Side-chain changes in a minibinder directed at the flagellar protein FliS

The surface that the binder covers on FliS, a flagellar protein from the Bacteroidota/Chlorobiota group, is largely helical and mixes nonpolar side chains with charged ones. Structures and outcomes alike are computed rather than measured, so every effect on binding is a prediction.

Target sequence: MYALRQQSADSDVAVMPSPVQTAATNRYRKEDSINLTPVQVIGRLYDVAILAIKKDDQDLARRAINELISALNFEYQEVSLGLFRLYDYCKTCLREGKKDEALNVLTELRGAWAEAFKL

Starting binder, 91 residues: MSFKKILEKAEKNYDEDEDGYSLKFYAYALVFIYALLNKKSKEERREWARRQLKIYKESGRLNEELMRLIQEFMGDEERKEFKEAYEEIFG

The two are predicted to dock like this:
């Protein structure tokens, strides 16, 4: 469970009010860019998944999608379940060789994410 | 409309669906609501909603089904806040 109010460190996360801050997003922040916000890390995870699918790198694509799933804040159950279902659908598409459909879903989500958070 | 039905339409051709629903609208609704619900104050939620609704108006994404879908995932208080922002932007 992650978000500003649902972790034992809720007062510590007030600096970065993001619905998706997790250990996974913190790890990406430290590895590749020093000051990415949690929202920017999610945008990067979409980009990683999209590129991996285009390069037929199924392992990287699945790992990036799993990180997106792990970043979900289930405090808002209905919305988070909707996002989870889209992510899970993408993994199913990849298993079934429907890479263009998985790419379509992730590209639409990336566009919506960028617009909603002004990336 | 259900997630499965939206997804089935997207599998065929979301740009040509007959009722105007598509994966694009579903994705936008989910992310919009997710972002809105993670604002910590009423004022932040209201201001963010105003900005996003203005973007929808200017980009031509506005339609009744998108607005209905966005509100479908809201609780009563958030829906009231969203409706107030909508009235400010669209009269």
């Amino acid at each position: 469970m992650y978000a500003l109010r649902q972790q034992s460190a809720d007062s510590d996360v007030a600096v970065m009010p993001s619905p998706v801050q997790t250990a996974a997003t913190n790890r990406y922040r430290k590895e590749d860019s020093i000051n990415l916000t949690p929202v920017q890390v999610i945008g990067r995870l979409y980009d990683v998944a999209i590129l991996a699918i285009k390069k037929d790198d199924q392992d990287l694509a699945r790992r990036a999608i799993n990180e997106l799933i792990s970043a979900l804040n289930f405090e808002y159950q209905e919305v988070s379940l909707g996002l989870f279902r889209l992510y899970d659908y993408c993994k199913t598409c990849l298993r079934e060789g429907k890479k263009d459909e998985a790419l379509n879903v992730l590209t639409e989500l990336r566009g919506a994410w960028a617009e909603a958070f002004k990336l | 409309m259900s997630f499965k039905k939206i997804l089935e339409k997207a599998e065929k051709n979301y740009d040509e669906d007959e009722d105007g629903y598509s994966l694009k609208f579903y994705a936008y609704a989910l992310v919009f609501i997710y972002a809105l619900l993670n604002k910590k104050s009423k004022e932040e939620r209201r201001e963010w909603a105003r900005r996003q609704l203005k973007i929808y108006k200017e980009s031509g994404r506005l339609n009744e089904e998108l607005m209905r879908l966005i509100q479908e995932f809201m609780g009563d208080e958030e829906r009231k806040e969203f409706k107030e922002a909508y009235e400010e932007i669209f009269g």

The starting design has no reliable modelled placement on FliS. Each variant is built from the best design so far, the incumbent, and is compared with it. All changes are made in the binder.

1. The changes L7F, W48K and R51E together give a predicted gain. The binder now settles on FliS, with Phe7 of helix 1 against the target's Arg85. In helix 3, Lys48 hydrogen-bonds to the backbone of target Ala116, and Glu51 forms a salt bridge with target Lys118. Any of these could help fix the orientation, and their shares cannot be separated. The variant becomes the incumbent.

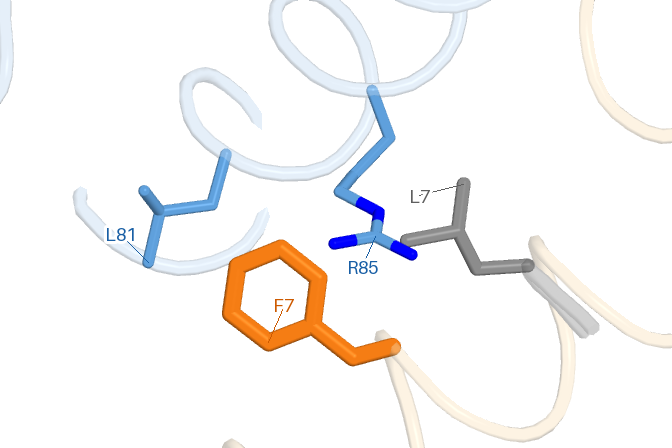
L7F beside target Leu81 and Arg85 in superimposed designs, with the old side chain gray, the new one orange and target residues blue. Throughout, dashed lines are the polar contacts of just the one model drawn; a bond that most other predictions lack is treated as absent in the text.

2. A predicted loss follows from K24T, N38G and R61K. Thr24 still meets the target's Glu108, and Lys61 keeps the loop's salt bridge to target Glu115. In helix 2, Asn38 hydrogen-bonded to target Ser18 and lay against Phe117, whereas glycine only grazes Pro19. Glycine also tends to destabilize helices, so it is a plausible but unproven cause.

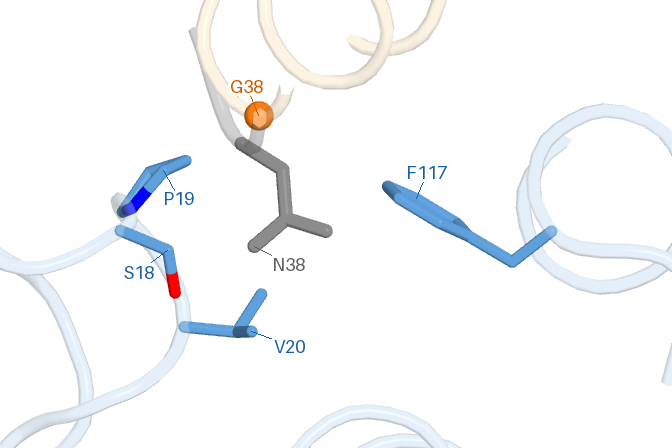
N38G with target Ser18, Pro19, Val20 and Phe117.

3. K24N alone produces a predicted loss. Asparagine still touches the target's Glu108 but lacks lysine's reach and complementary charge. Farther along helix 2, Tyr34 and Leu37 leave target Pro19, and Tyr34 loses its hydrogen bond to target Ser80. A long, positive side chain appears to suit position 24, which also fits the result with threonine.

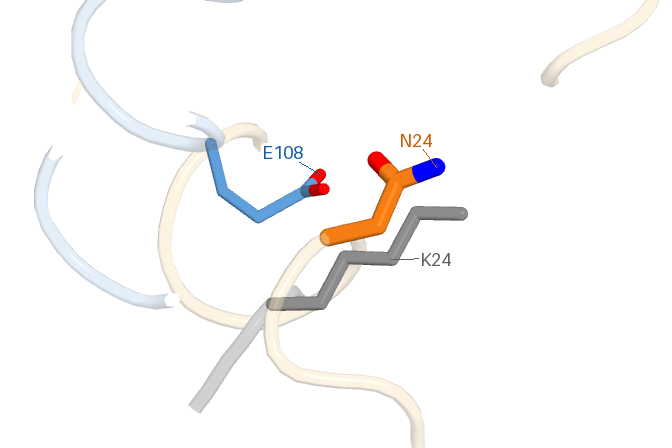
K24N beside target Glu108.

4. With L30I, predicted binding is essentially unchanged. In helix 2, leucine covered the target's Val79, Gly82, Leu83 and Leu86, while its isomer reaches only Gly82 and Leu83. New contacts elsewhere, including a hydrogen bond from binder Tyr28 to target Glu108, may compensate. The incumbent keeps leucine.

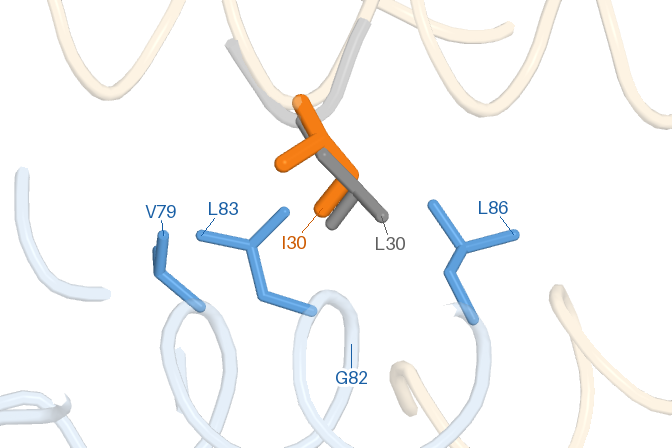
L30I among target Val79, Gly82, Leu83 and Leu86.

5. R45Y brings a large predicted loss. Arg45, in helix 3, only brushed the target's Val13, yet with tyrosine there the binder has no dependable placement. So faint a contact does not explain the result, although the arginine may matter to the binder's own fold or charge balance.

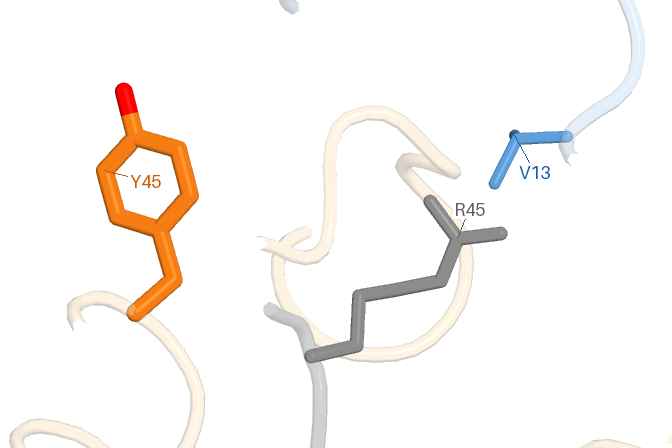
R45Y near target Val13, with the designs superimposed.

6. Combining F3M, Q52T and Y56K leads to a large predicted loss, and the model no longer locates the binder reliably. Phe3 in helix 1 had no persistent target contact. In helix 3, Gln52 rested on the target's Ala116 and Tyr56 skimmed Glu115. Short, branched threonine may replace glutamine poorly in a helix, but removing the aromatic rings could equally disturb the binder's core.

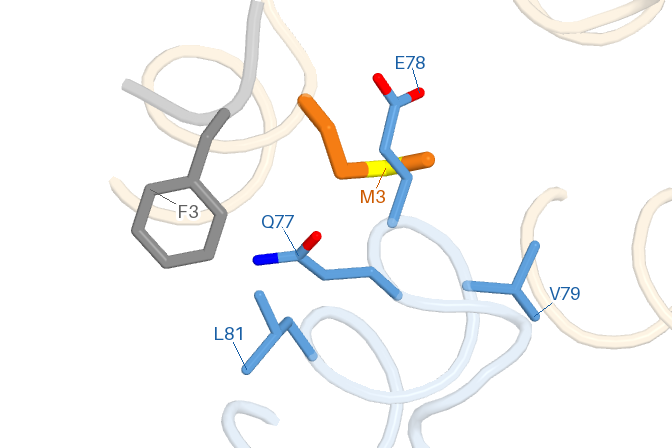
F3M near target Gln77, Glu78, Val79 and Leu81, with the designs superimposed.

7. The single change A27M yields a large predicted gain. From helix 2, alanine reached only the target's Leu109, whereas methionine spans Leu86, Val105, Glu108 and Leu109. Its long, flexible, nonpolar side chain probably fills a hollow between target helices that a methyl group left mostly empty. Binder Phe3 and Glu11 also pick up contacts, while Leu23 leaves target Tyr89. Met27 is carried forward.

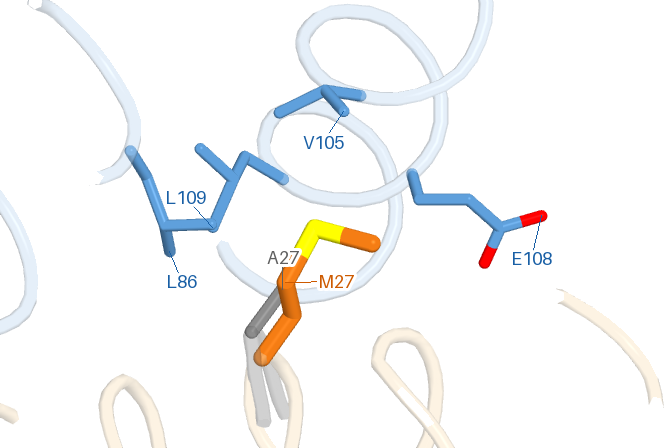
A27M among target Leu86, Val105, Glu108 and Leu109.

8. For K39I the outcome is a predicted loss. Neither side chain at this loop position stays in touch with FliS, but the binder shifts, and its Phe3, Asn38 and Met74 part from the target's Arg85, Phe117 and Leu4, respectively. The effect is presumably indirect, perhaps because a branched hydrophobe alters the loop.

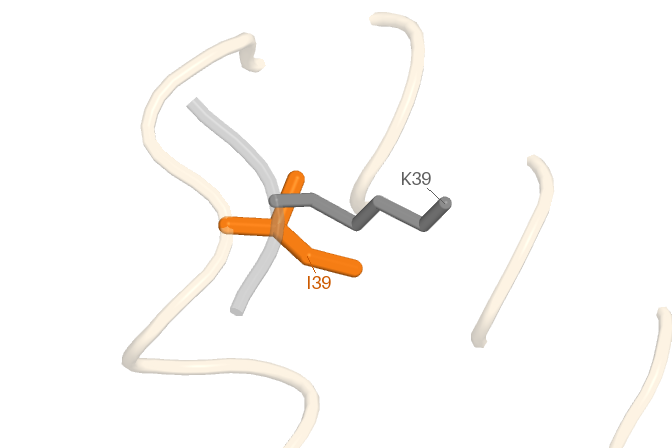
K39I, with no target residue close enough to be drawn.

9. K24A, K40Y and I55K result in a large predicted loss, leaving no trustworthy model of the complex. Previously Lys24 lay against the target's Glu108, Lys40 in the loop grazed Ala14 and Met16, and Ile55 in helix 3 leaned on Glu115. Losing Lys24 is again unfavorable in the model, though the other changes could account for much of the damage.

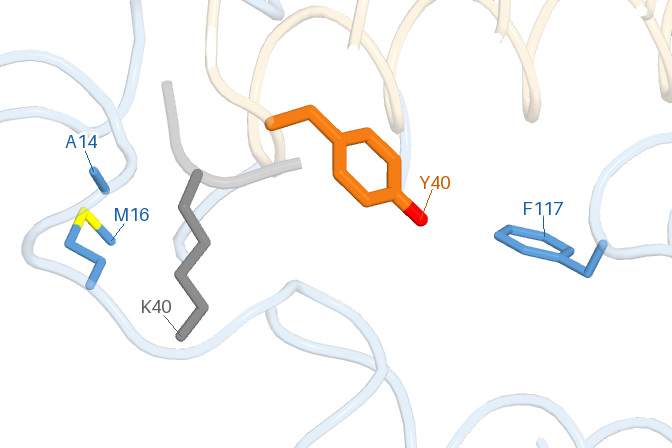
K40Y near target Ala14, Met16 and Phe117, with the designs superimposed.

10. A predicted gain accompanies I6S, E11D and E44A. Positions 6 and 44, in helices 1 and 3, make no lasting target contact before or after. Asp11 in the loop meets the target's Tyr89 as glutamate did, and binder Met74 lets go of target Leu4. The contacts offer no explanation for the improvement. All three changes enter the incumbent.

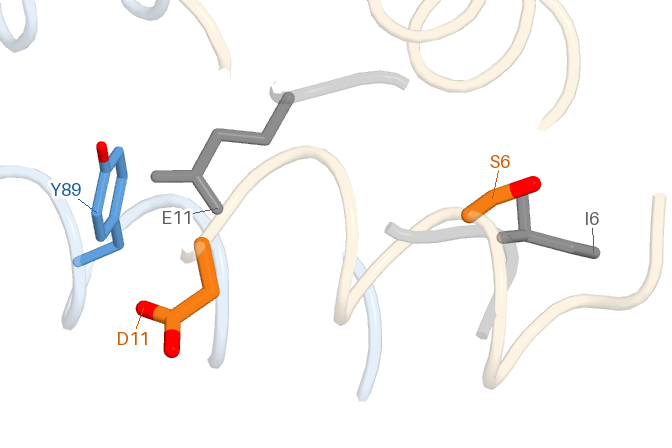
E11D and I6S with target Tyr89, with the designs superimposed.

11. N13S makes no appreciable difference to predicted binding. The binder moves, but neither small polar residue engages FliS from this loop, which suggests that the position tolerates either. Asn13 is retained.

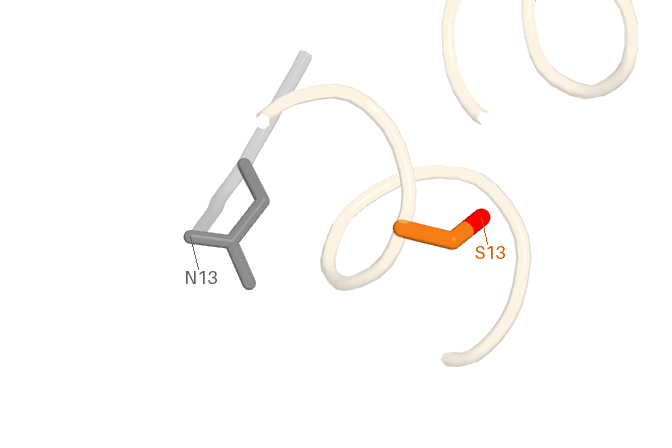
N13S in superimposed designs, with no target residue near enough to show.

12. Together, D15S, Q52D and R61K incur a large predicted loss. Ser15 removes a loop carboxylate that sat against the target's Glu101, relieving a like-charge approach but giving up the contact. Lys61 preserves the salt bridge to target Glu115. Asp52 loses glutamine's contact with target Ala116 and adds negative charge near an acidic part of FliS. That could be costly, but the change is not tested alone.

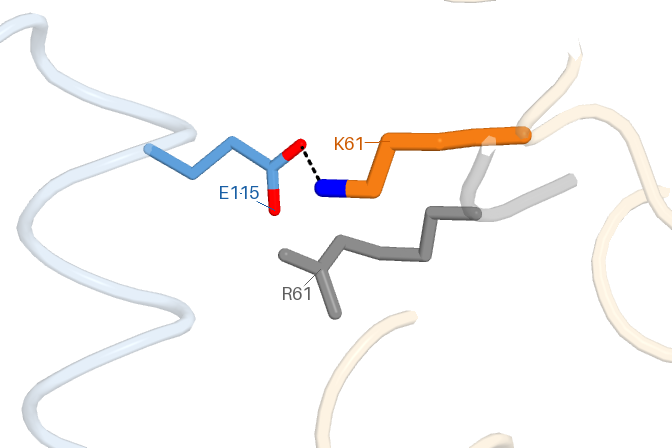
R61K beside target Glu115.

13. L23P, S59H and F73D also give a large predicted loss. Pro23 drops a marginal contact with the target's Leu86 and may distort helix 2, while His59, like serine, just reaches target Glu115. In helix 4, Phe73 lay across target Glu78 and Val79, and aspartate holds neither. Both the proline and the exchange of a ring for a charge are credible causes.

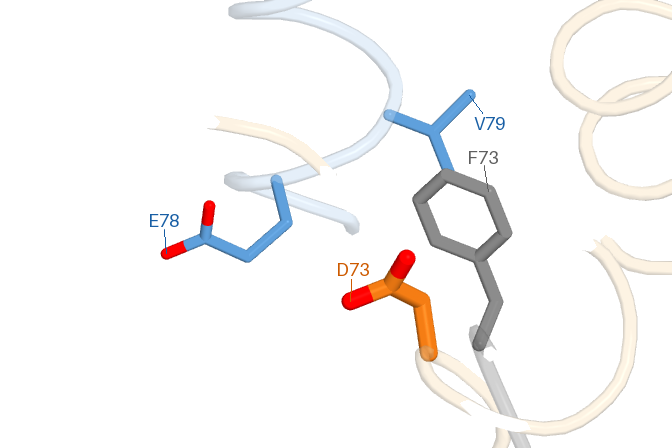
F73D beside target Glu78 and Val79.

14. Shortening a helix 2 side chain through I33V causes a predicted loss. Valine still touches the target's Val79, though with less nonpolar surface. Binder Tyr34 leaves target Tyr76 and binder Gln52 leaves target Ala116. New hydrogen bonds from Asn38 to target Asn73 and from Gln52 to target Glu115 evidently do not offset the looser fit.

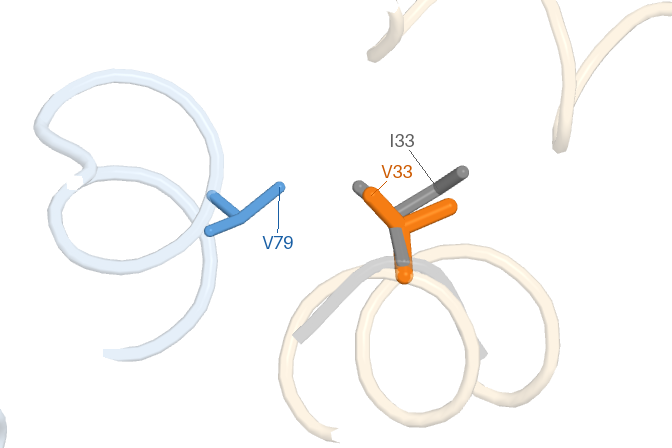
I33V beside target Val79.

15. A35T carries a large predicted loss. Alanine in helix 2 sat against the target's Phe117, and threonine touches Ala116 as well, but the binder shifts and its Tyr34 comes away from target Tyr76. The site probably has too little room for a branched, polar side chain, so an added contact here may signal crowding.

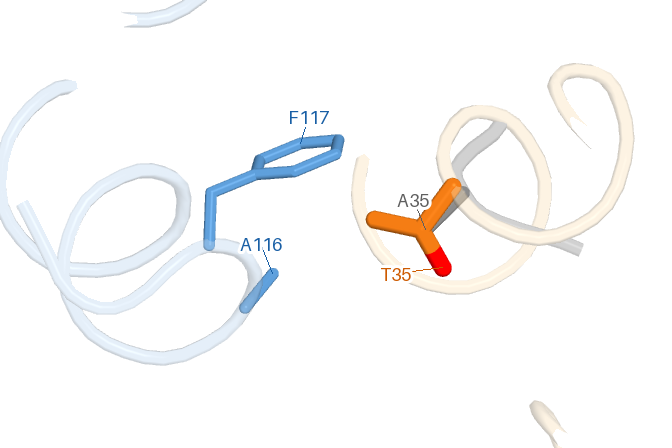
A35T against target Ala116 and Phe117.

16. F25E, S59E and I89V deliver a predicted gain. Binder positions 25 and 89, in helices 2 and 5, stay clear of FliS, and Glu59 in helix 3 brings a like charge near the target's Glu115, which serine only grazed. The benefit may instead lie in a rearrangement: binder Tyr28 now meets target Glu115 and Asn38 hydrogen-bonds to target Asn73, although some contacts with target Tyr76 and Ala116 lapse. No single change can be credited, and all three are kept.

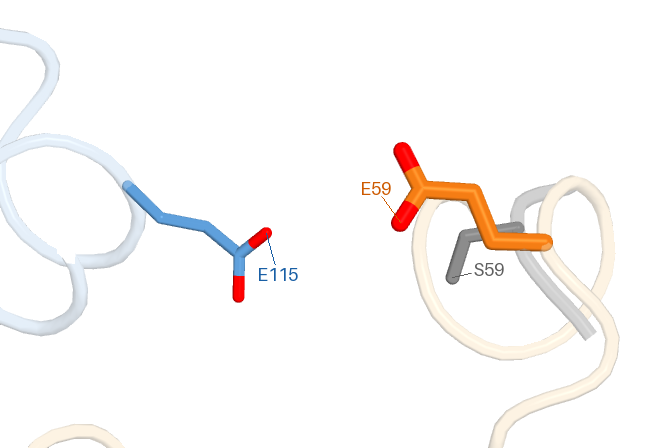
S59E beside target Glu115, with the designs superimposed.

17. F7L, Y28R and K48Y amount to a large predicted loss. Phe7 had lain on the target's Leu86 and Tyr89, but leucine merely brushes Arg85. Arg28 forms a salt bridge with target Glu115 and stays on Ala112, yet loses the tyrosine's contact with Gly111. Tyr48 touches target Ala116 without lysine's backbone hydrogen bond. The binder shifts, and its Gln52 and Ile55 release Glu115, so the new ion pair appears insufficient to repay what is lost.

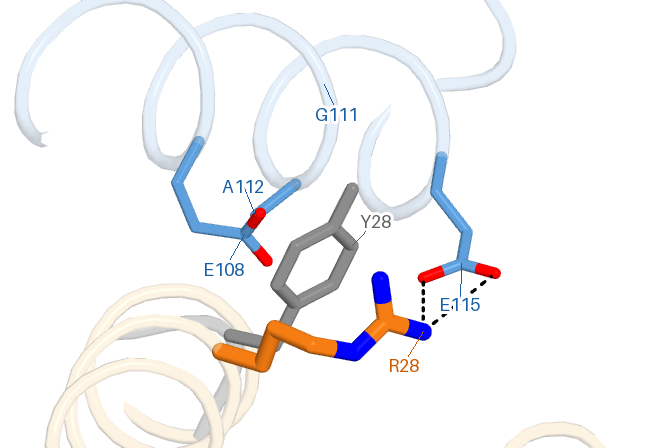
Y28R with target Glu108, Gly111, Ala112 and Glu115.

18. S6R, L30F and E78D give a predicted loss. Arg6 and binder Asp78 lose faint contacts, the former with the target's Tyr89, Lys98 and Glu101 and the latter with Tyr76. Phe30 adds target Val79 and Leu86 to Gly82 and Leu83, but the binder moves: Tyr28 trades target Gly111 and Glu115 for Glu108, and Asn38 loses its bond to target Asn73. The ring may be too bulky where leucine and isoleucine both fit, though its effect is not isolated.

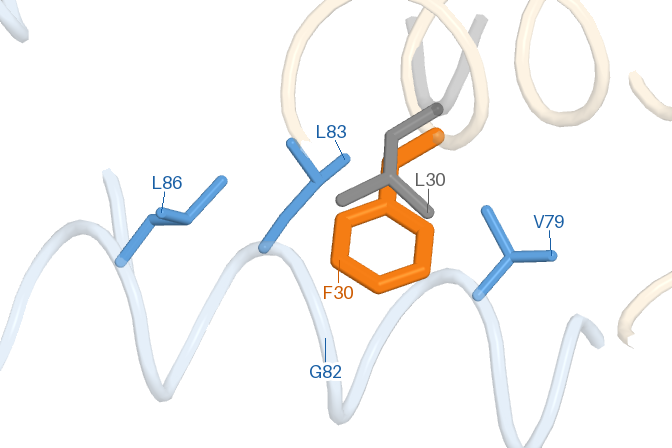
L30F among target Val79, Gly82, Leu83 and Leu86.

The best design overall is variant 16, which shows a large predicted gain over the start and a confidently modelled interface. It carries I6S, L7F, E11D, F25E, A27M, E44A, W48K, R51E, S59E and I89V.

Final binder: MSFKKSFEKADKNYDEDEDGYSLKEYMYALVFIYALLNKKSKEARREKAREQLKIYKEEGRLNEELMRLIQEFMGDEERKEFKEAYEEVFG

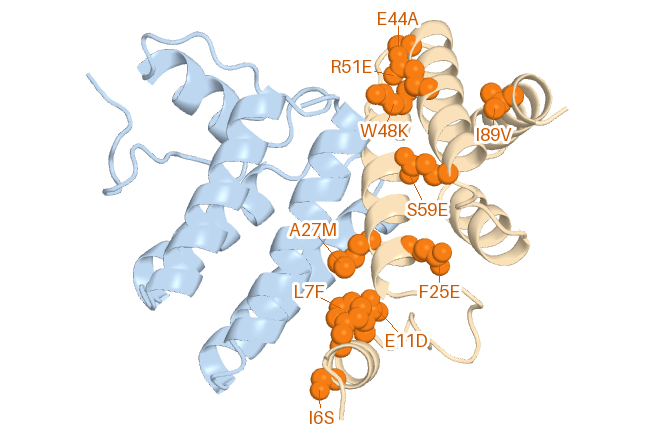
The whole final complex, with the target pale blue, the binder pale orange and side chains that differ from the start as orange spheres.

The predictions favor a binder whose helix 2 lays well-fitted nonpolar side chains along FliS. The clearest case is a long, flexible residue at position 27, reaching the target's Leu86, Val105 and Leu109. Beside it belong an aliphatic residue at 30 over target Gly82 and Leu83, isoleucine at 33 on Val79, and a small alanine at 35 against Phe117. In the final model, binder Val31 and Tyr34 extend this strip over target Trp113, and Leu37 meets target Tyr76. Aromatic rings flank it, with Phe7 on target Leu86 and Tyr89, Tyr28 over target Gly111 and Ala112, and Phe73 on target Val79, although their support comes from combined changes.

At the rim, the models favor positive or hydrogen-bonding side chains: Lys24 for the target's Glu108, Gln52 and Arg61 for its Glu115, Asn38 for its Asn73, and Lys48 for the backbone of its Ala116. Glu59 is tolerated near target Glu115, but is not shown to help. The predictions argue against shortening position 33, adding branched bulk at 35, removing the charge at 24, or placing isoleucine at 39 or tyrosine at 45, even though those last two positions make little or no contact with FliS.